# Reading a minibinder's interface with a Pseudomonas adhesion domain

The starting design is a 79-residue minibinder that rests its first helix, a loop and its third strand against a fimbrial-type adhesion domain-containing protein from Pseudomonas.

Target: MNKGISAFCGVALAMSCGMASAVTSVTGGTIKFTGSVVNAACAVSAASSELTVNMGQVRLASFTGLGVEASKTRFNIELLDCDTAISQTATIKFQATASANSQAFDAGIGAGKATGIGLQIRDQNNIVVAPNAGVSTQTQLIPGRNILPFSVSYISVLGAVEAGDASANIDFVVNYQ

Starting binder: GEIEIKIKKGNLRMTFRLKGEKLDEELLELAEDNIEFYVELFEEDPEEYAGLRQRLPLIDKKGNKAILEIELELEDDDN

Folding the sequences together gives this model.
């Protein structure tokens, strides 16, 4: 009886004591919780409130002149829990610094940014939604979930274009009627 | 006028109906572009968009109006 207990106790307790008695506390990290409560007919989805649109790479050679668009990429803004008893329609405005072309957003962040490149946003009717003042085509809402389709393209806004970063951060506002 | 397009890709079923009084070439092109958008959207994440029903208003430069109706469905596995 003592032989089985001693052998098991010696090996298991040494392993258990080493692992169980090693209480180590270290600083982990920070968890950020973001969001909002809005007084509106719809709620913007979490995916749309922090949307990243990956446009990939565009060759400099694609810009064969002023006003040439490239890398048309589709994205959407999603409205949830829409109550059409409160509002029947919505429009979107996009807000950021305009480029040399007032119909396109400035593109490029930081050192080594591209020059002569802008971003142009179009709605479901292929109508340009200009920076700040532009308003998307009015969308008729249905109860619940609504998908608002858009596209974005790079556009040459100067005659000479230089390669580099072409990223941009653009805010949007939903207007309900 | 009314045009209906049904697209099936694997277990994805997509129905698009374009309704309007005068469906000119521009409205047809806008509808086609938006149909491609929803097809790509549904293919990229079928479970997220399954059951989507939406009405998308379209208007051409002449002021002719149409509604594109969208229905996205997943078929059951026993098909």
């Amino acid at each position: 009886m003592n032989k089985g207990i001693s052998a098991f106790c010696g090996v298991a307790l040494a392993m258990s004591c080493g692992m169980a008695s090693a209480v180590t506390s270290v600083t982990g990290g920070t968890i950020k919780f973001t969001g909002s409560v809005v007084n509106a007919a719809c709620a913007v989805s979490a995916a749309s409130s922090e949307l990243t649109v990956n446009m990939g790479q565009v060759r400099l050679a694609s810009f064969t002149g002023l006003g040439v668009e490239a890398s048309k990429t589709r994205f959407n803004i999603e409205l949830l829990d829409c109550d059409t008893a409160i509002s029947q329609t919505a429009t979107i405005k996009f807000q950021a610094t305009a480029s040399a072309n007032s119909q396109a957003f400035d593109a490029g962040i930081g050192a080594g940014k591209a020059t002569g490149i802008g971003l142009q946003i179009r709605d479901q009717n292929n109508i340009v939604v200009a920076p700040n003042a532009g308003v998307s085509t009015q969308t008729q809402l249905i109860p619940g979930r609504n998908i608002l389709p858009f596209s974005v393209s790079y556009i040459s806004v100067l005659g000479a274009v230089e390669a580099g970063d072409a990223s941009a951060n653009i805010d949007f506002v939903v207007n309900y009627q | 006028g009314e045009i209906e397009i049904k697209i099936k890709k694997g277990n994805l079923r997509m129905t698009f109906r374009l309704k309007g009084e005068k469906l000119d070439e521009e409205l047809l092109e806008l509808a086609e572009d938006n149909i491609e958008f929803y097809v790509e959207l549904f293919e990229e994440d079928p479970e997220e968009y399954a059951g989507l029903r939406q009405r998308l208003p379209l208007i051409d430069k002449k002021g002719n109006k149409a509604i594109l109706e969208i229905e996205l469905e997943l078929e059951d596995d026993d098909n």

The helix reaches from target Arg74 to Gln124 and Asn125, the loop meets target Arg145, and the strand runs past target Ile147 and Pro149 toward Thr139. All structures here are models, and every effect on binding is predicted from them, not measured.

Each step is compared with the incumbent, the best design so far. Substituted positions always belong to the binder.

## The helix and the neighboring strand

Step 1 combines Leu41 to Ile, Tyr49 to Phe, Arg53 to Leu and Gln54 to Asp. Leu41 and Arg53 only graze the target, Tyr49 lies against target Arg145 and Ile147, and Gln54 hydrogen-bonds to the Ile147 backbone. Predicted affinity falls sharply. The model cannot place this binder reliably, and no single substitution can be blamed.

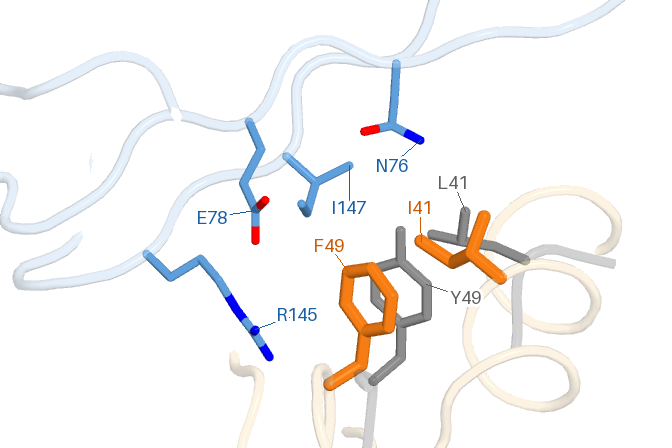
Tyr49 to Phe and Leu41 to Ile near target Asn76, Arg145 and Ile147, with old side chains gray, new ones orange and target residues blue. Throughout, dashed lines are the polar contacts of just the one model drawn; some don't hold up in repeat predictions, and the text doesn't count them.

Step 2 changes Asn34 to Asp, at a helix position that hydrogen-bonds to the backbone of target Gln124. This is computed to be unfavorable, and the binding pose becomes uncertain. Aspartate has asparagine's shape but lacks its amide donor, which a backbone carbonyl would plausibly need.

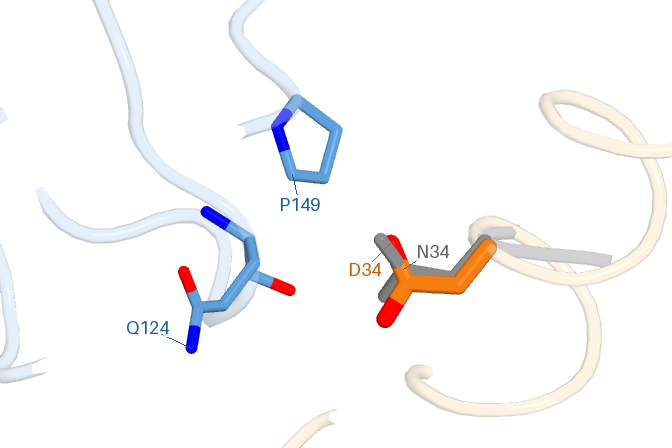
Asn34 to Asp, with target Gln124 and Pro149.

Step 3 pairs Asn34 to Ile with Tyr38 to Leu, whose original ring just brushes target Ile147 and Pro149. The pair is predicted to impair binding, again without a dependable pose. Isoleucine cannot donate a side-chain hydrogen bond to target Gln124 either, though Leu38 may share responsibility.

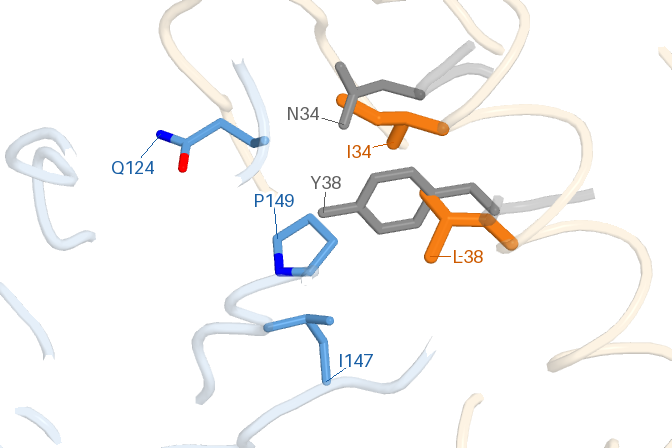
Asn34 to Ile and Tyr38 to Leu, with target Gln124, Ile147 and Pro149.

Step 4 makes Phe37 to Tyr and Gln54 to Asn. Phe37 covers target Arg74, Phe75, Asn76 and Pro149, while Gln54 bonds to the Ile147 backbone. The design comes out ahead in the prediction and becomes the incumbent. Tyr37 keeps the packing and adds hydrogen bonding to target Asn76. The shorter Asn54 bonds to the backbones of target Arg145 and Ile147, and binder Tyr38 now also bonds to the Ile147 backbone. Better polar pairing probably helps, but the credit cannot be divided.

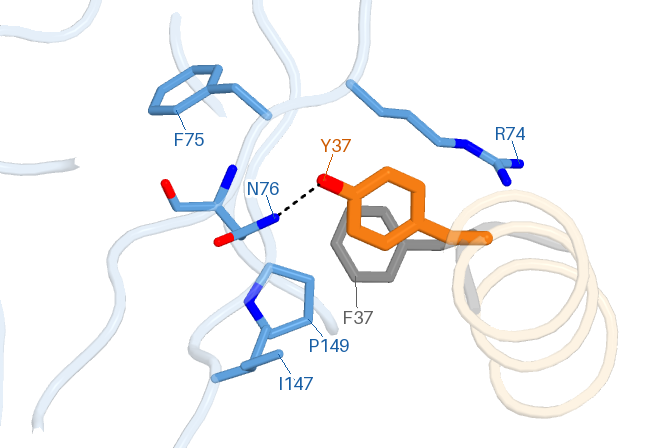
Phe37 to Tyr among target Arg74, Phe75, Asn76 and Pro149.

## Around the target's loops

Step 5 brings Leu30 to Lys, Leu41 to Ile, Pro57 to Ser and Ile67 to Glu. Leu30 leans on target Asn125, and Pro57 touches Thr139 while bonding through its backbone to Gln124. The other positions contribute little contact. The set is predicted to stabilize the complex, and all four substitutions carry forward. Lys30 adds a hydrogen bond to the target Asn125 backbone. Ser57 extends its backbone bonding to target Asn125 and Thr139 and also bonds to the Gln140 backbone, while binder Arg55 gains a bond to the target Leu141 backbone. Ile41 and Glu67 remain peripheral, so the richer polar network is the likelier explanation.

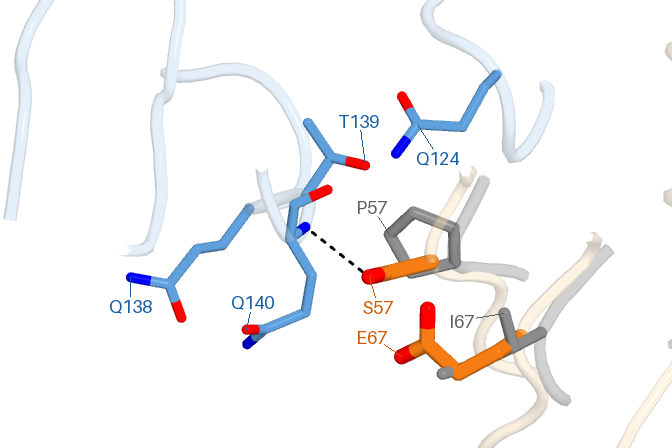
Pro57 to Ser and Ile67 to Glu, with target Gln124, Thr139 and Gln140.

Step 6 tries Asn34 to Asp, Tyr37 to Trp, Arg55 to Ile and Glu67 to Ala. The first three hydrogen-bond to target Gln124, Asn76 and Leu141 respectively, while Glu67 skims Gln140. The combination is computed to be strongly unfavorable, with no reliable placement. Asp34 has already fared poorly alone, and the other substitutions may compound the loss.

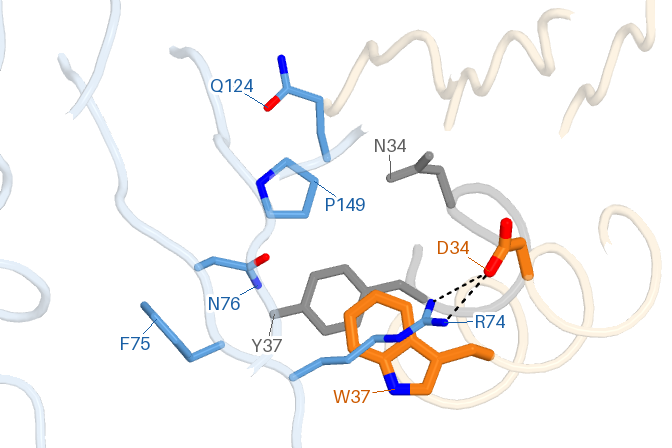
Tyr37 to Trp and Asn34 to Asp, with target Arg74, Asn76, Gln124 and Pro149.

Step 7 changes Leu58 to Asn where the strand rests on target Gln124. Predicted affinity falls steeply. Asn58 hydrogen-bonds to target Gln124 and Asn125, but neighboring Ser57 loses its backbone bond to Asn125 and its hold on Thr139. The new bonds may come at the cost of the strand's alignment.

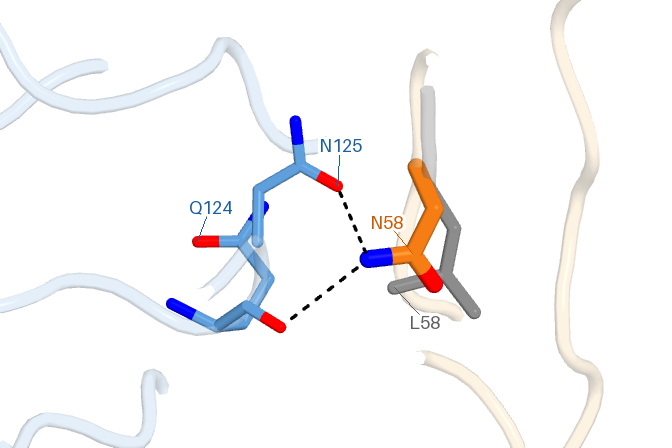
Leu58 to Asn beside target Gln124 and Asn125.

Step 8 makes Leu52 to Tyr, at a strand position nestled against target Arg145 and Ile147. It comes out far behind in the prediction. Tyr52 keeps that packing and bonds to the Ile147 backbone, but binder Asn54 shifts from target Ile147 toward Asn146 and Ile142, and binder Arg55 loses its bond to Leu141. The larger ring seems to displace its neighbors.

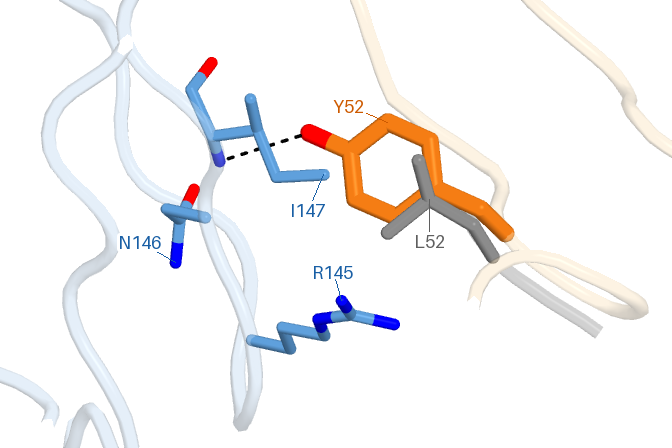
Leu52 to Tyr, with target Arg145, Asn146 and Ile147.

Step 9 joins Arg55 to Trp with Leu58 to Tyr. Arg55 bonds to target Leu141 and lies on Ile142, and Leu58 contacts Gln124. The pair is predicted to destabilize the complex. Trp55 packs against target Gln140 and Ile142 without the Leu141 bond, and Tyr58 covers Gln124 and Asn125. Binder Ser57 loses the same contacts as in step 7, suggesting that replacing Leu58 unsettles the strand.

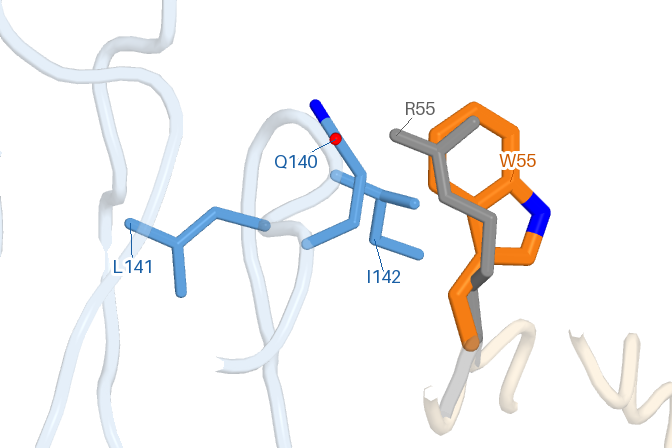
Arg55 to Trp, with target Gln140, Leu141 and Ile142.

Step 10 combines Lys30 to Leu with Ser57 to Asn. Lys30 bonds to the target Asn125 backbone, and Ser57 links Gln124, Asn125, Thr139 and Gln140. This is predicted to impair binding severely. Leu30 offers only packing, and Asn57 keeps only the backbone bonds to target Gln124 and Asn125. Either loss could matter.

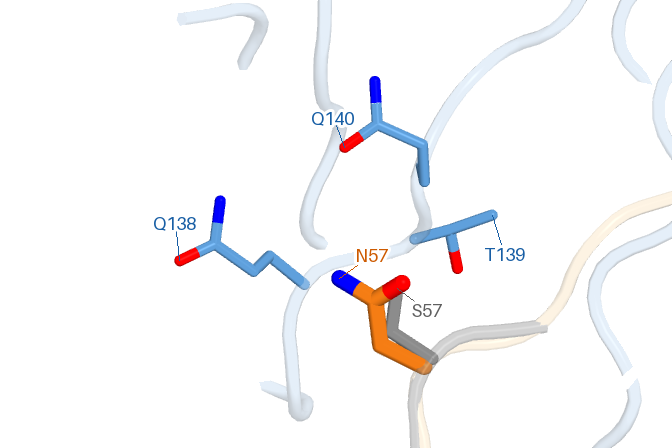
Ser57 to Asn near target Gln138, Thr139 and Gln140.

Step 11 changes only Ser57 to Pro, testing that same link between target loops. Predicted affinity drops substantially. Pro57 still bonds to target Gln124 and Asn125 and touches Thr139, but the hydrogen bonds to Thr139 and Gln140 disappear. Proline has neither a hydroxyl nor a backbone NH, which probably explains serine's advantage.

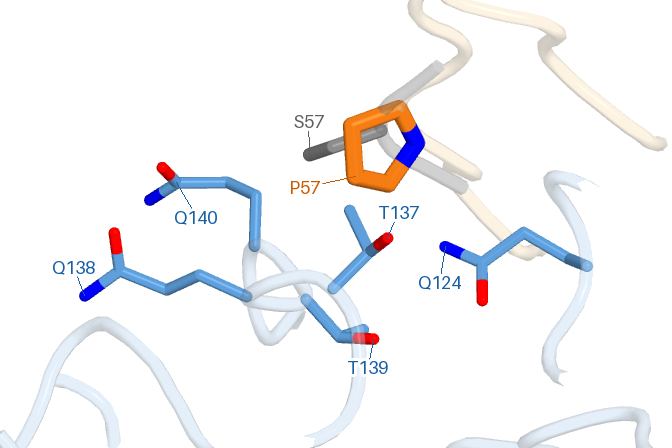
Ser57 to Pro, with target Gln124, Thr139 and Gln140.

## Charged edges and the Ile147 surface

Step 12 shortens Glu36 to Asp, at a helix position that forms a salt bridge with target Arg74. Predicted binding is essentially unchanged, and the incumbent stays. Asp36 scarcely reaches the arginine, so this bridge appears to contribute little.

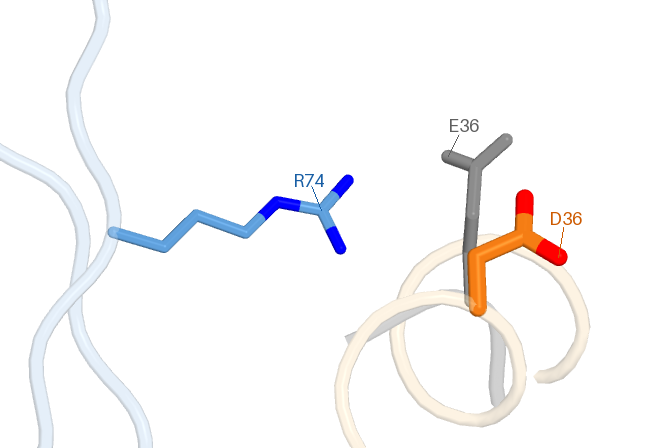
Glu36 to Asp beside target Arg74.

Step 13 makes Tyr38 to Phe, removing a hydroxyl from the residue that bonds to the target Ile147 backbone. The substitution is computed to be favorable and joins the incumbent. Phe38 packs on Ile147 instead, although binder Ser57 lets go of target Thr139. A nonpolar ring may suit this spot because binder Asn54 already serves the Ile147 backbone.

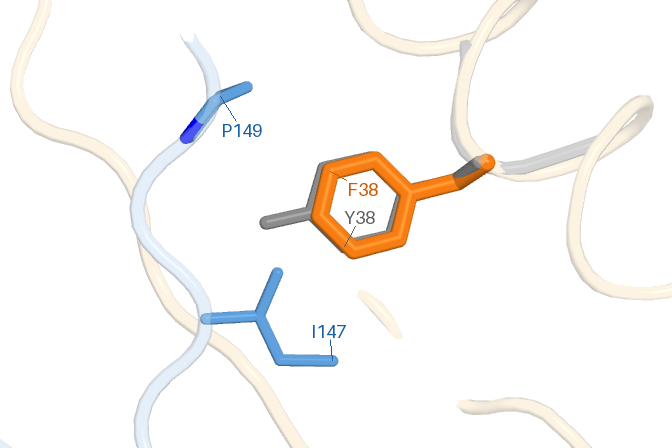
Tyr38 to Phe, with target Ile147 and Pro149.

Step 14 pairs Lys30 to Glu with Glu48 to Leu. Lys30 bonds to target Asn125, while Glu48 forms a salt bridge with target Arg145 despite the like charge of target Glu78 nearby. The pair is predicted to destabilize the complex greatly. Glu30 merely packs on Asn125, and Leu48 retains only a backbone bond to Arg145. Relieving the repulsion apparently cannot repay the lost polar contacts, whose separate effects are unknown.

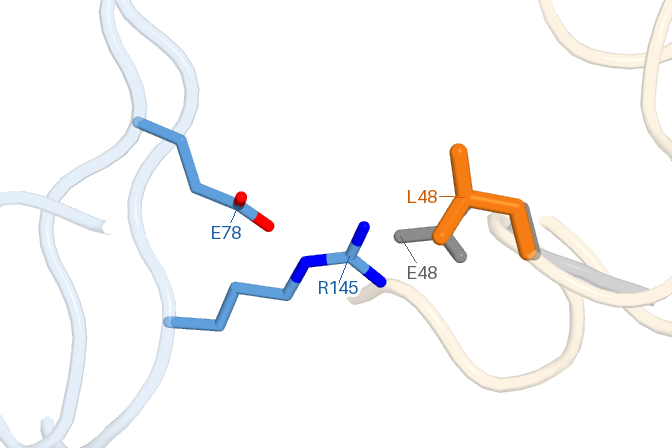
Glu48 to Leu, with target Glu78 and Arg145.

Step 15 makes Arg55 to Gly and Ser57 to Arg, residues that bond to the backbones of target Leu141 and Gln140 respectively. The design comes out behind in the prediction. Gly55 has almost no contact. Arg57 still pairs with target Gln124 and Asn125 and reaches the side chains of Gln138 and Gln140. These flexible contacts may be poor replacements for bonds to the target backbone.

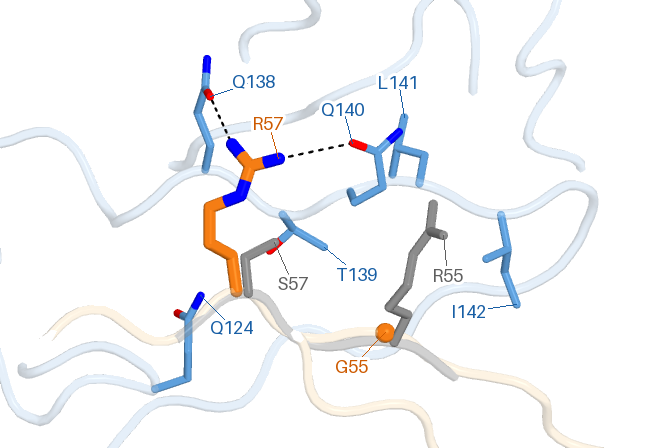
Ser57 to Arg and Arg55 to Gly, with target Gln138, Gln140, Leu141 and Ile142.

Step 16 applies Phe38 to Tyr and Asn54 to Gln. Both existing residues pack on target Ile147, and Asn54 also bonds to its backbone. Predicted affinity falls a long way. Tyr38 and Gln54 both bond to that backbone, and Gln54 also touches target Asn146. Reversing step 13 probably accounts for some of the loss, but the contacts do not explain its size.

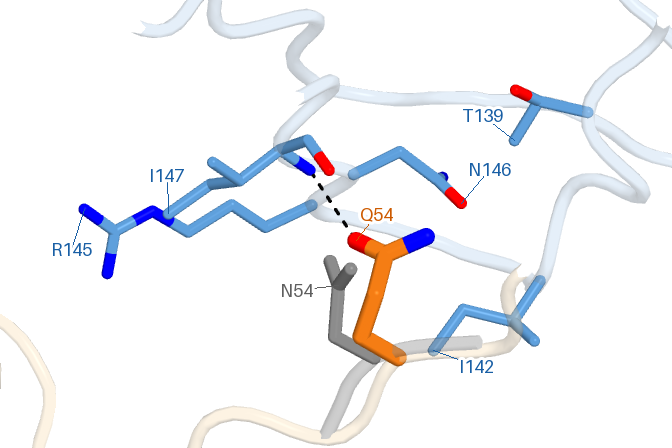
Asn54 to Gln, with target Arg145, Asn146 and Ile147.

## The interface as a whole

The best design is the incumbent from step 13, carrying Lys30, Tyr37, Phe38, Ile41, Asn54, Ser57 and Glu67. Its modeled interface is confident, and it is predicted to bind far better than the start.

Final binder: GEIEIKIKKGNLRMTFRLKGEKLDEELLEKAEDNIEYFVEIFEEDPEEYAGLRNRLSLIDKKGNKAELEIELELEDDDN

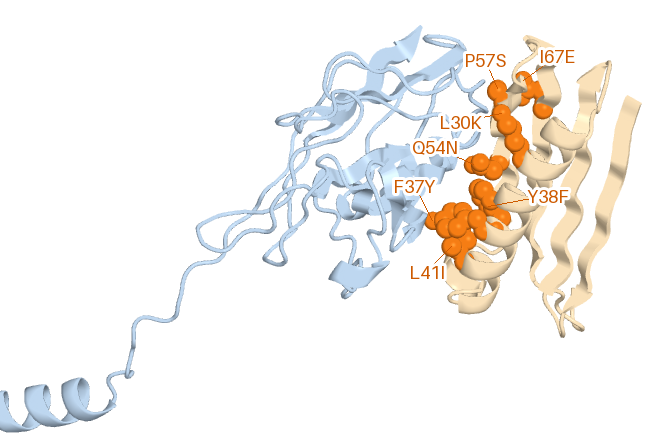
The final complex, with the target pale blue, the binder pale orange and side chains that differ from the start as orange spheres.

The predictions favor a binder that hydrogen-bonds to this target's exposed backbone and packs closely alongside it. Binder Asn34 and Lys30 offer donors to target Gln124 and Asn125, binder Ser57 and Arg55 to target Gln140 and Leu141, and binder Asn54 to target Ile147. Binder Tyr37 suits the partly polar patch around target Asn76, Phe38 and Leu52 suit the nonpolar side of Ile147, and Leu58 suits the surface of Gln124. Binder Glu48 pairs with target Arg145, whereas the salt bridge from binder position 36 looks dispensable.

Single substitutions give the firmest support to Asn34, Phe38, Leu52, Ser57 and Leu58, while the other preferences rest on combined changes. The predictions argue against aspartate at 34, tyrosine at 38 or 52, proline at 57 and asparagine at 58. More broadly, they disfavor gaining a hydrogen bond at the expense of the neighboring contacts that hold the strand in place.